Target, a bacterial BFN domain-containing protein: MRILGLIFDPNLNTTVVVLLDPERERVLPIWIGPMEGNAIAIGMEKVATPRPMTHDLMKNFLEQFHVTVSKVVVTDLTDDTFYASVYLGVDGKELALDARPSDAIALAVRMEAPIYCAERVMEAAAELGLLKQRSDFSESEDMKRWLENLNPDDFGKYKM

Starting nanobody (VHH): QVQLQESGGGLVQPGGSLRLSCTASESLSNIASMGWYRQISGKERELVARINLEDGSTDYSDSVKGRFTITRDNTKNTVYLQMNSLKRGDTAVYYCNALYYYSDILFLIWGQGTQVTVSS

Folding the sequences together gives this model.
């Protein structure tokens, strides 16, 4: 998965992170909190902050203890809630840590770790009508209009 | 991240005019497009007008063609919506948005909205 875009809507008090599966050209929106969306944006833009933010501190902590992040995975979509895992490399072993997708992505951006999505999540998203094919957008303007019309109420609830 | 500030809403009589302003925190040369949307009470947000800031092309919904005009002022980092011949059906909250790219990542930012009320 690759980050395609971020949508900030203060009136809905939400951010949408838009993920692209480049192999099958599937587009997945995930609704997250505005603070978490800002954390992802800061990490992607490599904005210098006066003090380390929470995810910067997490990165520093992992590096001090020689812990690697091998990947992050969006693991489940159940009851309109997305779940994720952060995979850590510690002493030649791999550990999976439960995380919100927003925090997992924010950390992946900082650690330059690959982002994956389990096929069962893609299947569940397709069943809910959330999943789009990039080929469904005949022009780039069609994608922009689709992004502008994304609404958490159409998705129902989202949980982090 | 670009921030937007909307202004110019208010109360106006049918047939009147208003001009909405949307000021960006960055130069308009860094923004791909800006647009105005509205939300009529009980309905979803709908396009009113959009301007492509790269080529200057504009797009209007059929309900506002000939009455509303979207324009830009690069020196003020502002996009305007001139609304003429206002009707009671134009009563809504009007939202500005901006779309830009950073390192090939798309950012779409919504404003907080400004109320327009057309009432006698």
């Amino acid at each position: 998965m690759r980050i395609l875009g971020l949508i900030f809507d203060p009136n809905l008090n939400t951010t949408v992170v838009v993920l692209l599966d480049p192999e099958r050209e599937r587009v997945l929106p995930i609704w997250i909190g505005p603070m978490e969306g800002n954390a992802i944006a800061i990490g992607m833009e490599k904005v210098a902050t006066p003090r380390p933010m929470t995810h910067d501190l997490m990165k520093n902590f992992l590096e001090q203890f020689h812990v690697t992040v091998s990947k992050v995975v969006v693991t489940d979509l159940t009851d309109d809630t997305f779940y994720a895992s952060v995979y850590l490399g510690v002493d030649g072993k791999e550990l999976a840590l439960d995380a919100r997708p927003s925090d997992a992505i924010a950390l992946a951006v900082r650690m330059e770790a690959p982002i994956y999505c389990a096929e069962r999540v893609m299947e569940a998203a397709a069943e809910l009508g959330l999943l789009k094919q990039r080929s469904d957008f005949s022009e780039s303007e069609d994608m922009k209009r689709w992004l502008e019309n994304l609404n958490p109420d159409d998705f129902g609830k989202y949980k982090m | 991240q670009v921030q937007l500030q909307e202004s110019g809403g208010g109360l106006v009589q049918p047939g009147g005019s208003l001009r909405l302003s949307c000021t960006a925190s960055e130069s308009l040369s860094n923004i791909a497009s800006m647009g105005w949307y509205r939300q009529i009470s009980g309905k979803e947000r709908e396009l009113v007008a959009r301007i492509n800031l790269e080529d200057g092309s504009t797009d209007y919904s059929d309900s506002v063609k000939g009455r509303f005009t979207i324009t830009r002022d690069n020196t003020k980092n502002t996009v305007y919506l001139q609304m003429n011949s206002l009707k009671r059906g134009d009563t809504a909250v009007y939202y500005c948005n901006a779309l830009y790219y950073y390192s090939d990542i798309l950012f779409l930012i919504w404003g907080q909205g400004t109320q327009v009320t057309v009432s006698s």

The site comprised a target strand running from R2 to D9, the loop after it (P10 to L12), and two helical patches, one bearing N38, A41, M44 and E45 and the other E141, K144, R145, L147, E148 and N149. In the starting design, binder L106 and L108 in CDR3 and framework W110 paired with the target strand through backbone hydrogen bonds, as neighbouring strands do in a β-sheet. Residues are numbered sequentially along each chain, not by an antibody scheme, and all mutations were in the binder.

All structures and effects on binding described here were computed, not measured. Each mutant was compared with the parent, meaning the best design up to that point.

## Mutant 1: L106V/L108F

Both leucines lay in the pairing segment of CDR3. L106 made backbone hydrogen bonds to target L4 and L6 and rested against target L147. L108 bonded to the backbone of target L6 and F8, and its side chain met target I7, L147 and E148.

The mutant was predicted to bind far worse and was discarded. No reliable bound structure emerged. A β-branched valine or a bulky phenyl ring may have fitted poorly beside the paired strands, but their effects could not be separated.

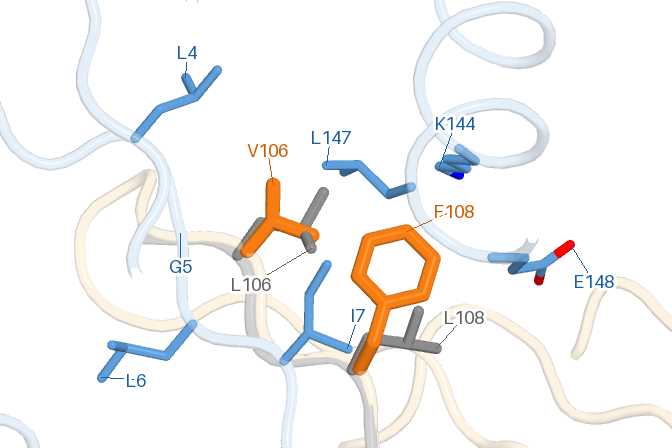
L106V/L108F overlaid on the parent's pose near target L4 to I7, K144, L147 and E148, with old side chains in gray, new ones in orange and target residues in blue. Only one of the repeated predictions is pictured each time, with dashes for its possible hydrogen bonds; the text goes by what most predictions agree on, which may be fewer bonds.

## Mutant 2: L99W/F107Y

In CDR3, L99 touched target K144, while F107 lay against target L6, F8 and E45.

Predicted binding was stronger, and this mutant became the parent. W99 reached beyond target K144 to L147 and E148, hydrogen bonding to the latter. Y107 kept target L6 and F8, added A41 and formed a hydrogen bond to E45. Elsewhere, binder Q1 gained a hydrogen bond to target N38, and binder L106 shifted from target L147 to K144. Both new rings combine a packing surface with a hydrogen-bond donor, which plausibly suited hydrophobic patches edged by glutamates, although neither was tested alone.

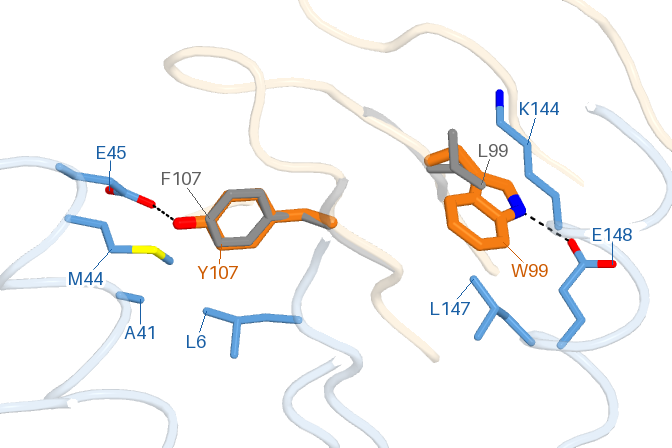
L99W/F107Y with target L6, A41, M44, E45, K144, L147 and E148.

## Mutant 3: Y107S/L108F

Y107 covered target L6, F8 and A41 and bonded to E45. Its neighbour L108 paired with the target strand and contacted target I7 and E148.

Computed binding dropped sharply, so the parent was retained. The complex could not be modelled with confidence. Serine would leave the hydrophobic patch uncovered, and phenylalanine might crowd the space next to target I7, so either could have been responsible.

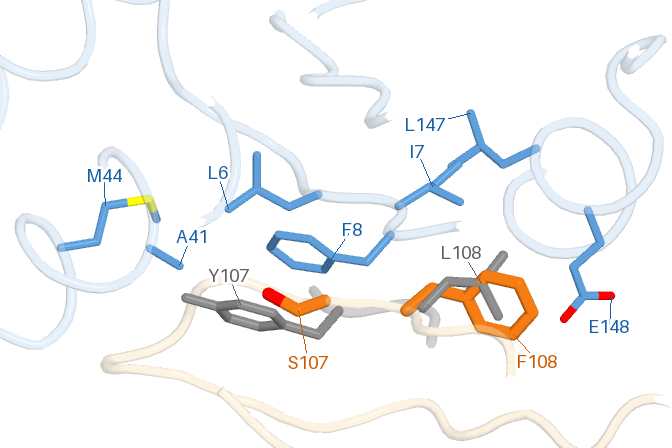
Y107S/L108F with target L6, I7, F8, A41, M44, L147 and E148.

## Mutant 4: E54R/L106P

E54, in CDR2, had no consistent contact with the target. L106 paired with target L4 and L6 and leaned on target K144.

The pair was expected to hurt binding severely and was not kept. No dependable pose was found. Proline lacks the backbone NH that a paired strand donates, which made it the likelier cause, though the charge reversal at position 54 could not be excluded.

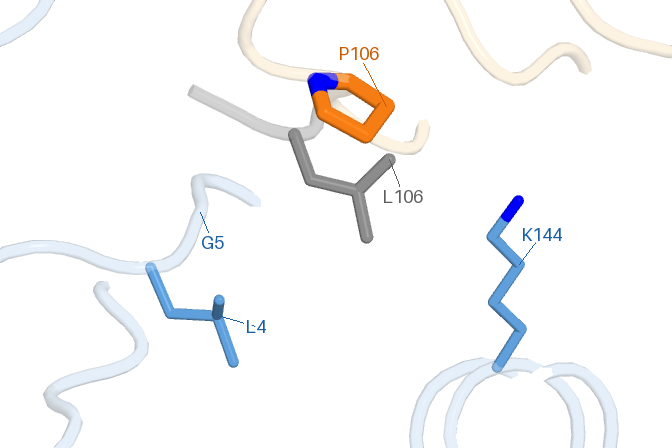
L106P overlaid on the parent's pose beside target L4, G5 and K144.

## Mutant 5: Y101W

Y101, in CDR3, formed a hydrogen bond to target K144.

Predicted binding was weaker, and tyrosine stayed. W101 made no lasting contact with the target, and binder L106 also lost touch with target K144. A tyrosine hydroxyl can accept a hydrogen bond from lysine, whereas the indole NH only donates, which probably accounted for the loss.

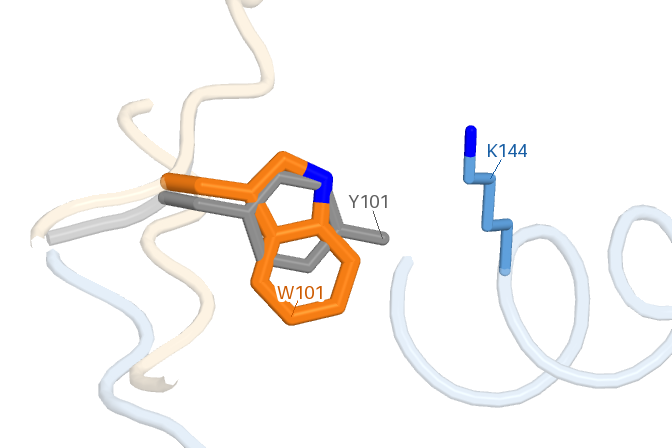
Y101W with target K144.

## Mutant 6: Y107P

Y107 sat between the paired residues 106 and 108, with its ring on target L6, F8 and A41 and a hydrogen bond to target E45.

This mutant was predicted to bind much worse and was set aside. It yielded no trustworthy complex. Proline removed the aromatic ring and restricted the backbone in the middle of the pairing segment, so packing and strand geometry may both have suffered.

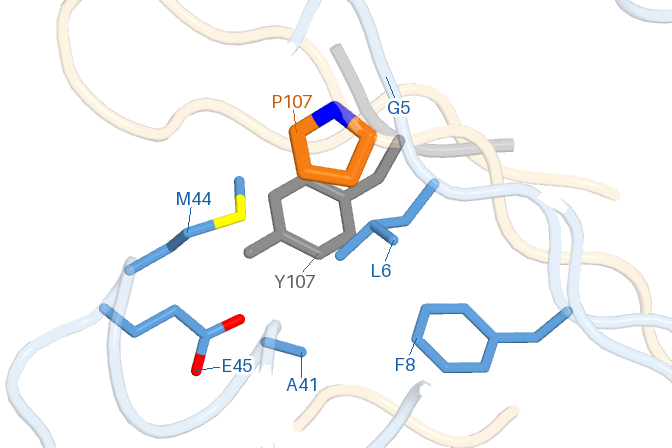
Y107P with target G5, L6, F8, A41, M44 and E45.

## Mutant 7: W99L/Y102N

W99 spanned target K144, L147 and E148 and bonded to E148. Y102, also in CDR3, lay against target E45 and hydrogen bonded to its backbone.

Computed binding went down, leaving the parent unchanged. The restored L99 reached only target K144, and N102 touched target E45 without the hydrogen bond. Binder L106 moved back from target K144 to L147. The result was consistent with a useful role for the tryptophan, but the asparagine may have shared in the decline.

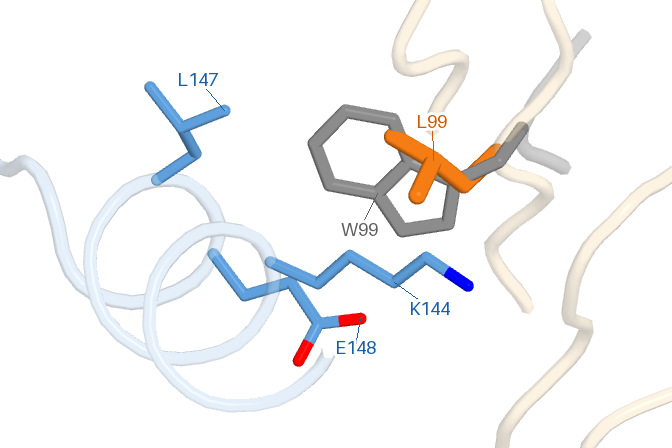
W99L with target K144, L147 and E148.

## Mutant 8: R50W

R50, in CDR2, lay close to target R145, placing like charges together.

Tryptophan was expected to hurt binding greatly, and the mutation was dropped. No credible bound arrangement was obtained. The parent's contacts did not explain this, since removing a repulsion might have seemed helpful. A large, rigid ring may have fitted badly against this charged helix or within the nanobody itself.

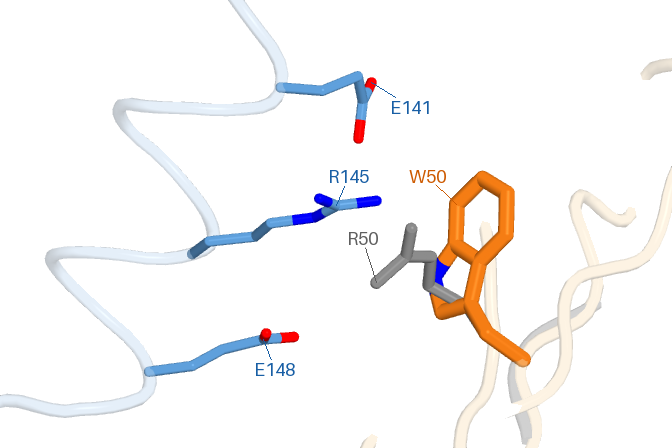
R50W overlaid on the parent's pose near target E141, R145 and E148.

## Mutant 9: L106P

Here the proline was introduced alone, replacing a leucine that bonded to the backbone of target L4 and L6 and touched target K144.

Predicted binding was far weaker, and the parent stood. P106 lay against target L4 and G5 and kept the backbone bond to L6, but not the one to L4. Binder I105 lost target I3 and G5, and binder Q1 lost its bond to target N38, while binder Y107 gained packing against target E45. The missing NH apparently frayed this end of the strand pairing, and proline alone could have accounted for the outcome of mutant 4.

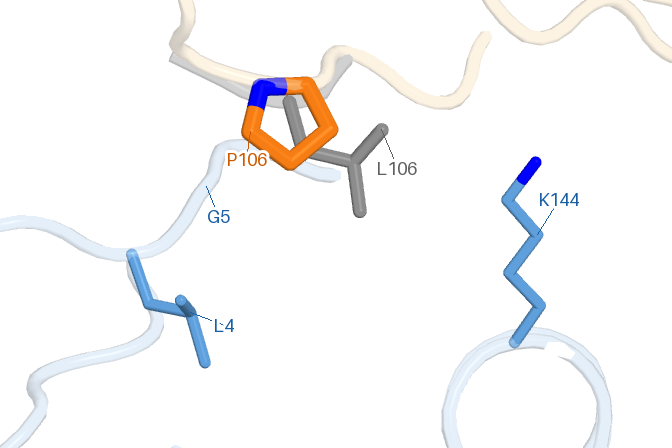
L106P with target L4, G5 and K144.

## Mutant 10: Y102H/I105M

Y102 rested on target E45 and bonded to its backbone. Further along CDR3, I105 nestled against target I3, G5 and M44.

The mutant was predicted to bind worse and was not carried forward. H102 still touched and hydrogen bonded to target E45, and M105 kept the isoleucine's partners while adding target L6. However, binder Q1 lost target N38 and binder L106 lost target K144. The local contacts offered no clear explanation, although flexible methionine may have been a poorer strand residue than β-branched isoleucine.

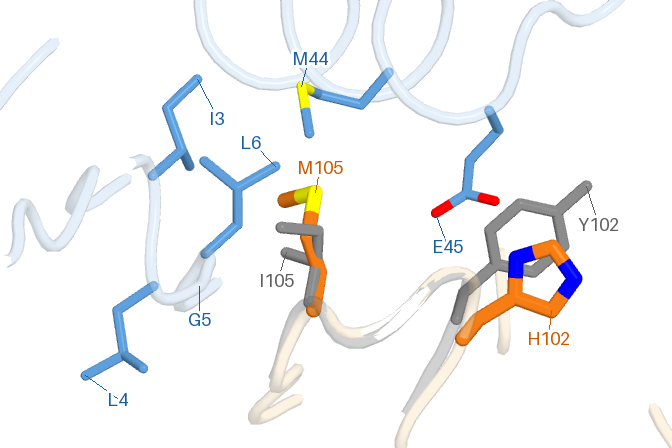
Y102H/I105M with target I3, L4, G5, L6, M44 and E45.

## Mutant 11: Y107R

The tyrosine packed against target L6, F8 and A41, within hydrogen-bonding reach of target E45.

Computed binding fell steeply, and Y107 was retained. The mutant could not be placed reliably on the target. Arginine could in principle have paired with target E45, but a flexible, charged chain was probably a poor substitute for a ring on this mostly hydrophobic surface.

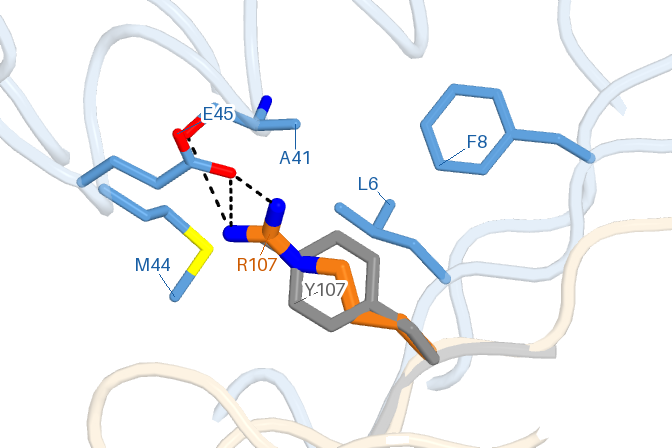
Y107R with target L6, F8, A41, M44 and E45.

## Mutant 12: L108S

L108 paired with target L6 and F8 through its backbone and contacted target I7 and E148 through its side chain.

Serine was expected to hurt binding badly and was rejected. No convincing complex was produced. Because serine can make the same backbone bonds, the result suggested that the pairing also depended on hydrophobic packing at this position.

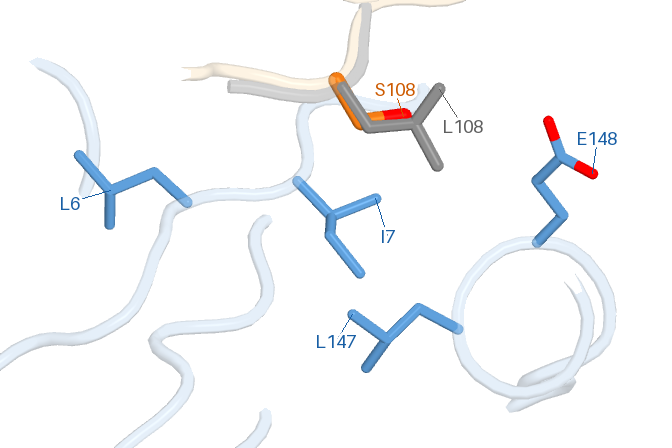
L108S overlaid on the parent's pose near target L6, I7, L147 and E148.

## Mutant 13: Y102R

Y102 contacted target E45 and donated a hydrogen bond to its backbone.

Computed binding went up, and this mutant became the new parent. R102 lay against target E45 without that bond, while binder S103 gained contact with target E45 and binder I105 with target L6. A positive charge near the glutamate may have helped, although no salt bridge was seen, or the loop may have settled more closely. The earlier asparagine and histidine would not have supplied a full positive charge, but neither had been tested alone.

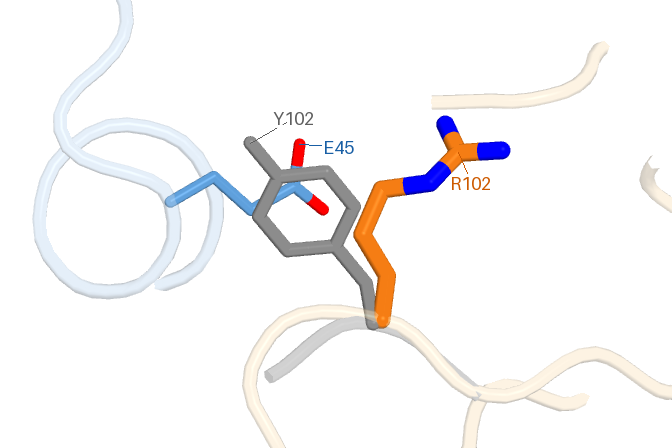
Y102R with target E45.

## Mutant 14: S33E/L106N

S33, in CDR1, made no regular contact with the target. In this parent, L106 engaged the target only through backbone bonds to L4 and L6.

The mutant was predicted to bind better and replaced the parent. E33 formed a salt bridge with target R145, though it also lay near the like charges of target E141 and E148. N106 preserved the strand pairing and added a hydrogen bond to the backbone of target L4. Either mutation could have supplied the gain. The tolerance of asparagine, unlike proline, suggested that an intact backbone mattered more at position 106 than a hydrophobic side chain.

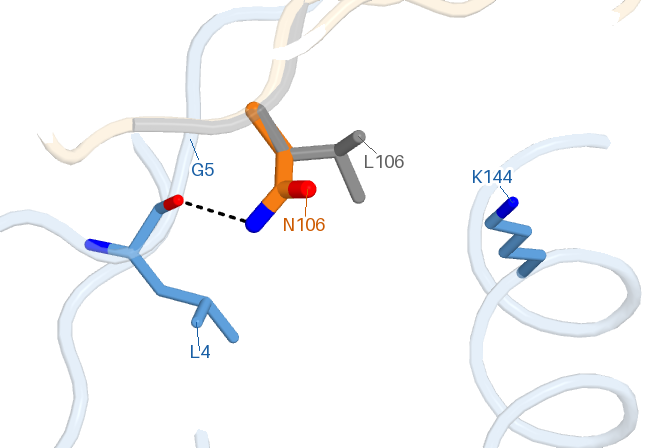
L106N with target L4, G5 and K144.

## Mutant 15: L108I

L108 still paired with target L6 and F8 and packed against target I7 and E148.

Predicted binding was weaker with the isomer, so leucine was kept. I108 preserved these contacts and added target L147, and binder E33 gained packing and a salt bridge with target K144. However, binder W99 lost target L147 and E148, including its hydrogen bond. Moving the branch point closer to the backbone may have displaced the tryptophan. Together with the serine and phenylalanine mutants, this suggested a space sensitive to both size and shape.

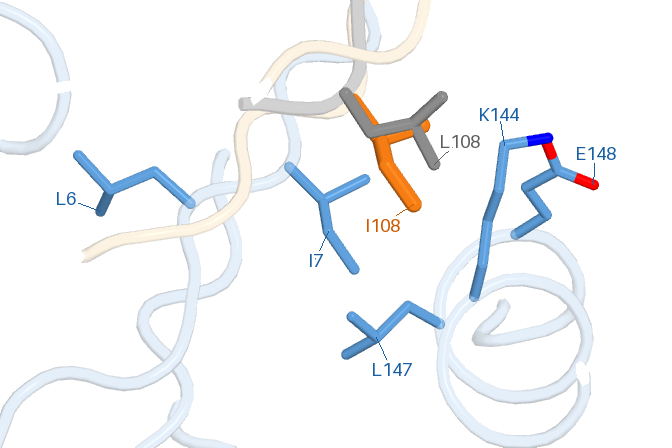
L108I with target L6, I7, K144, L147 and E148.

## Final design

The best design was mutant 14, which carried S33E/L99W/Y102R/L106N/F107Y. It was predicted to bind far better than the starting nanobody, and its interface was modelled with confidence.

Final sequence: QVQLQESGGGLVQPGGSLRLSCTASESLSNIAEMGWYRQISGKERELVARINLEDGSTDYSDSVKGRFTITRDNTKNTVYLQMNSLKRGDTAVYYCNAWYYRSDINYLIWGQGTQVTVSS

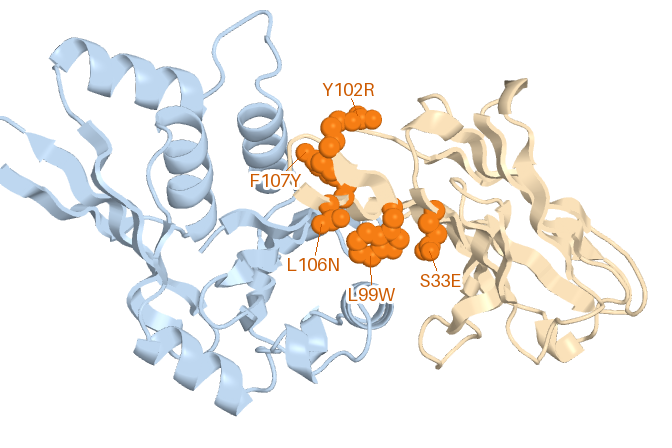
The final complex, with the target in pale blue, the binder in pale orange and the side chains that differ from the start as orange spheres.

Overall, the predictions favored unbroken backbone pairing of binder positions 106, 108 and 110 with target L4, L6 and F8. Along this segment they favored an aromatic ring at 107, with tyrosine covering target L6, F8 and A41 and bonding to E45, and leucine at 108 against target I7. Position 106 accepted leucine or asparagine, and the best design retained isoleucine at 105 against target I3 and M44.

Around the strand, the predictions favored tyrosine over tryptophan at binder position 101 and arginine at 102 beside target E45. Tryptophan at 99, against target K144, L147 and E148, and glutamate at 33, facing target R145, were also favored, though only alongside other mutations. The substitutions to avoid, by these predictions, were proline at 106 or 107, arginine at 107, serine or isoleucine at 108 and tryptophan at 50. Phenylalanine at 108, serine at 107 and valine at 106 remained suspect, having appeared only in double mutants with much weaker predicted binding.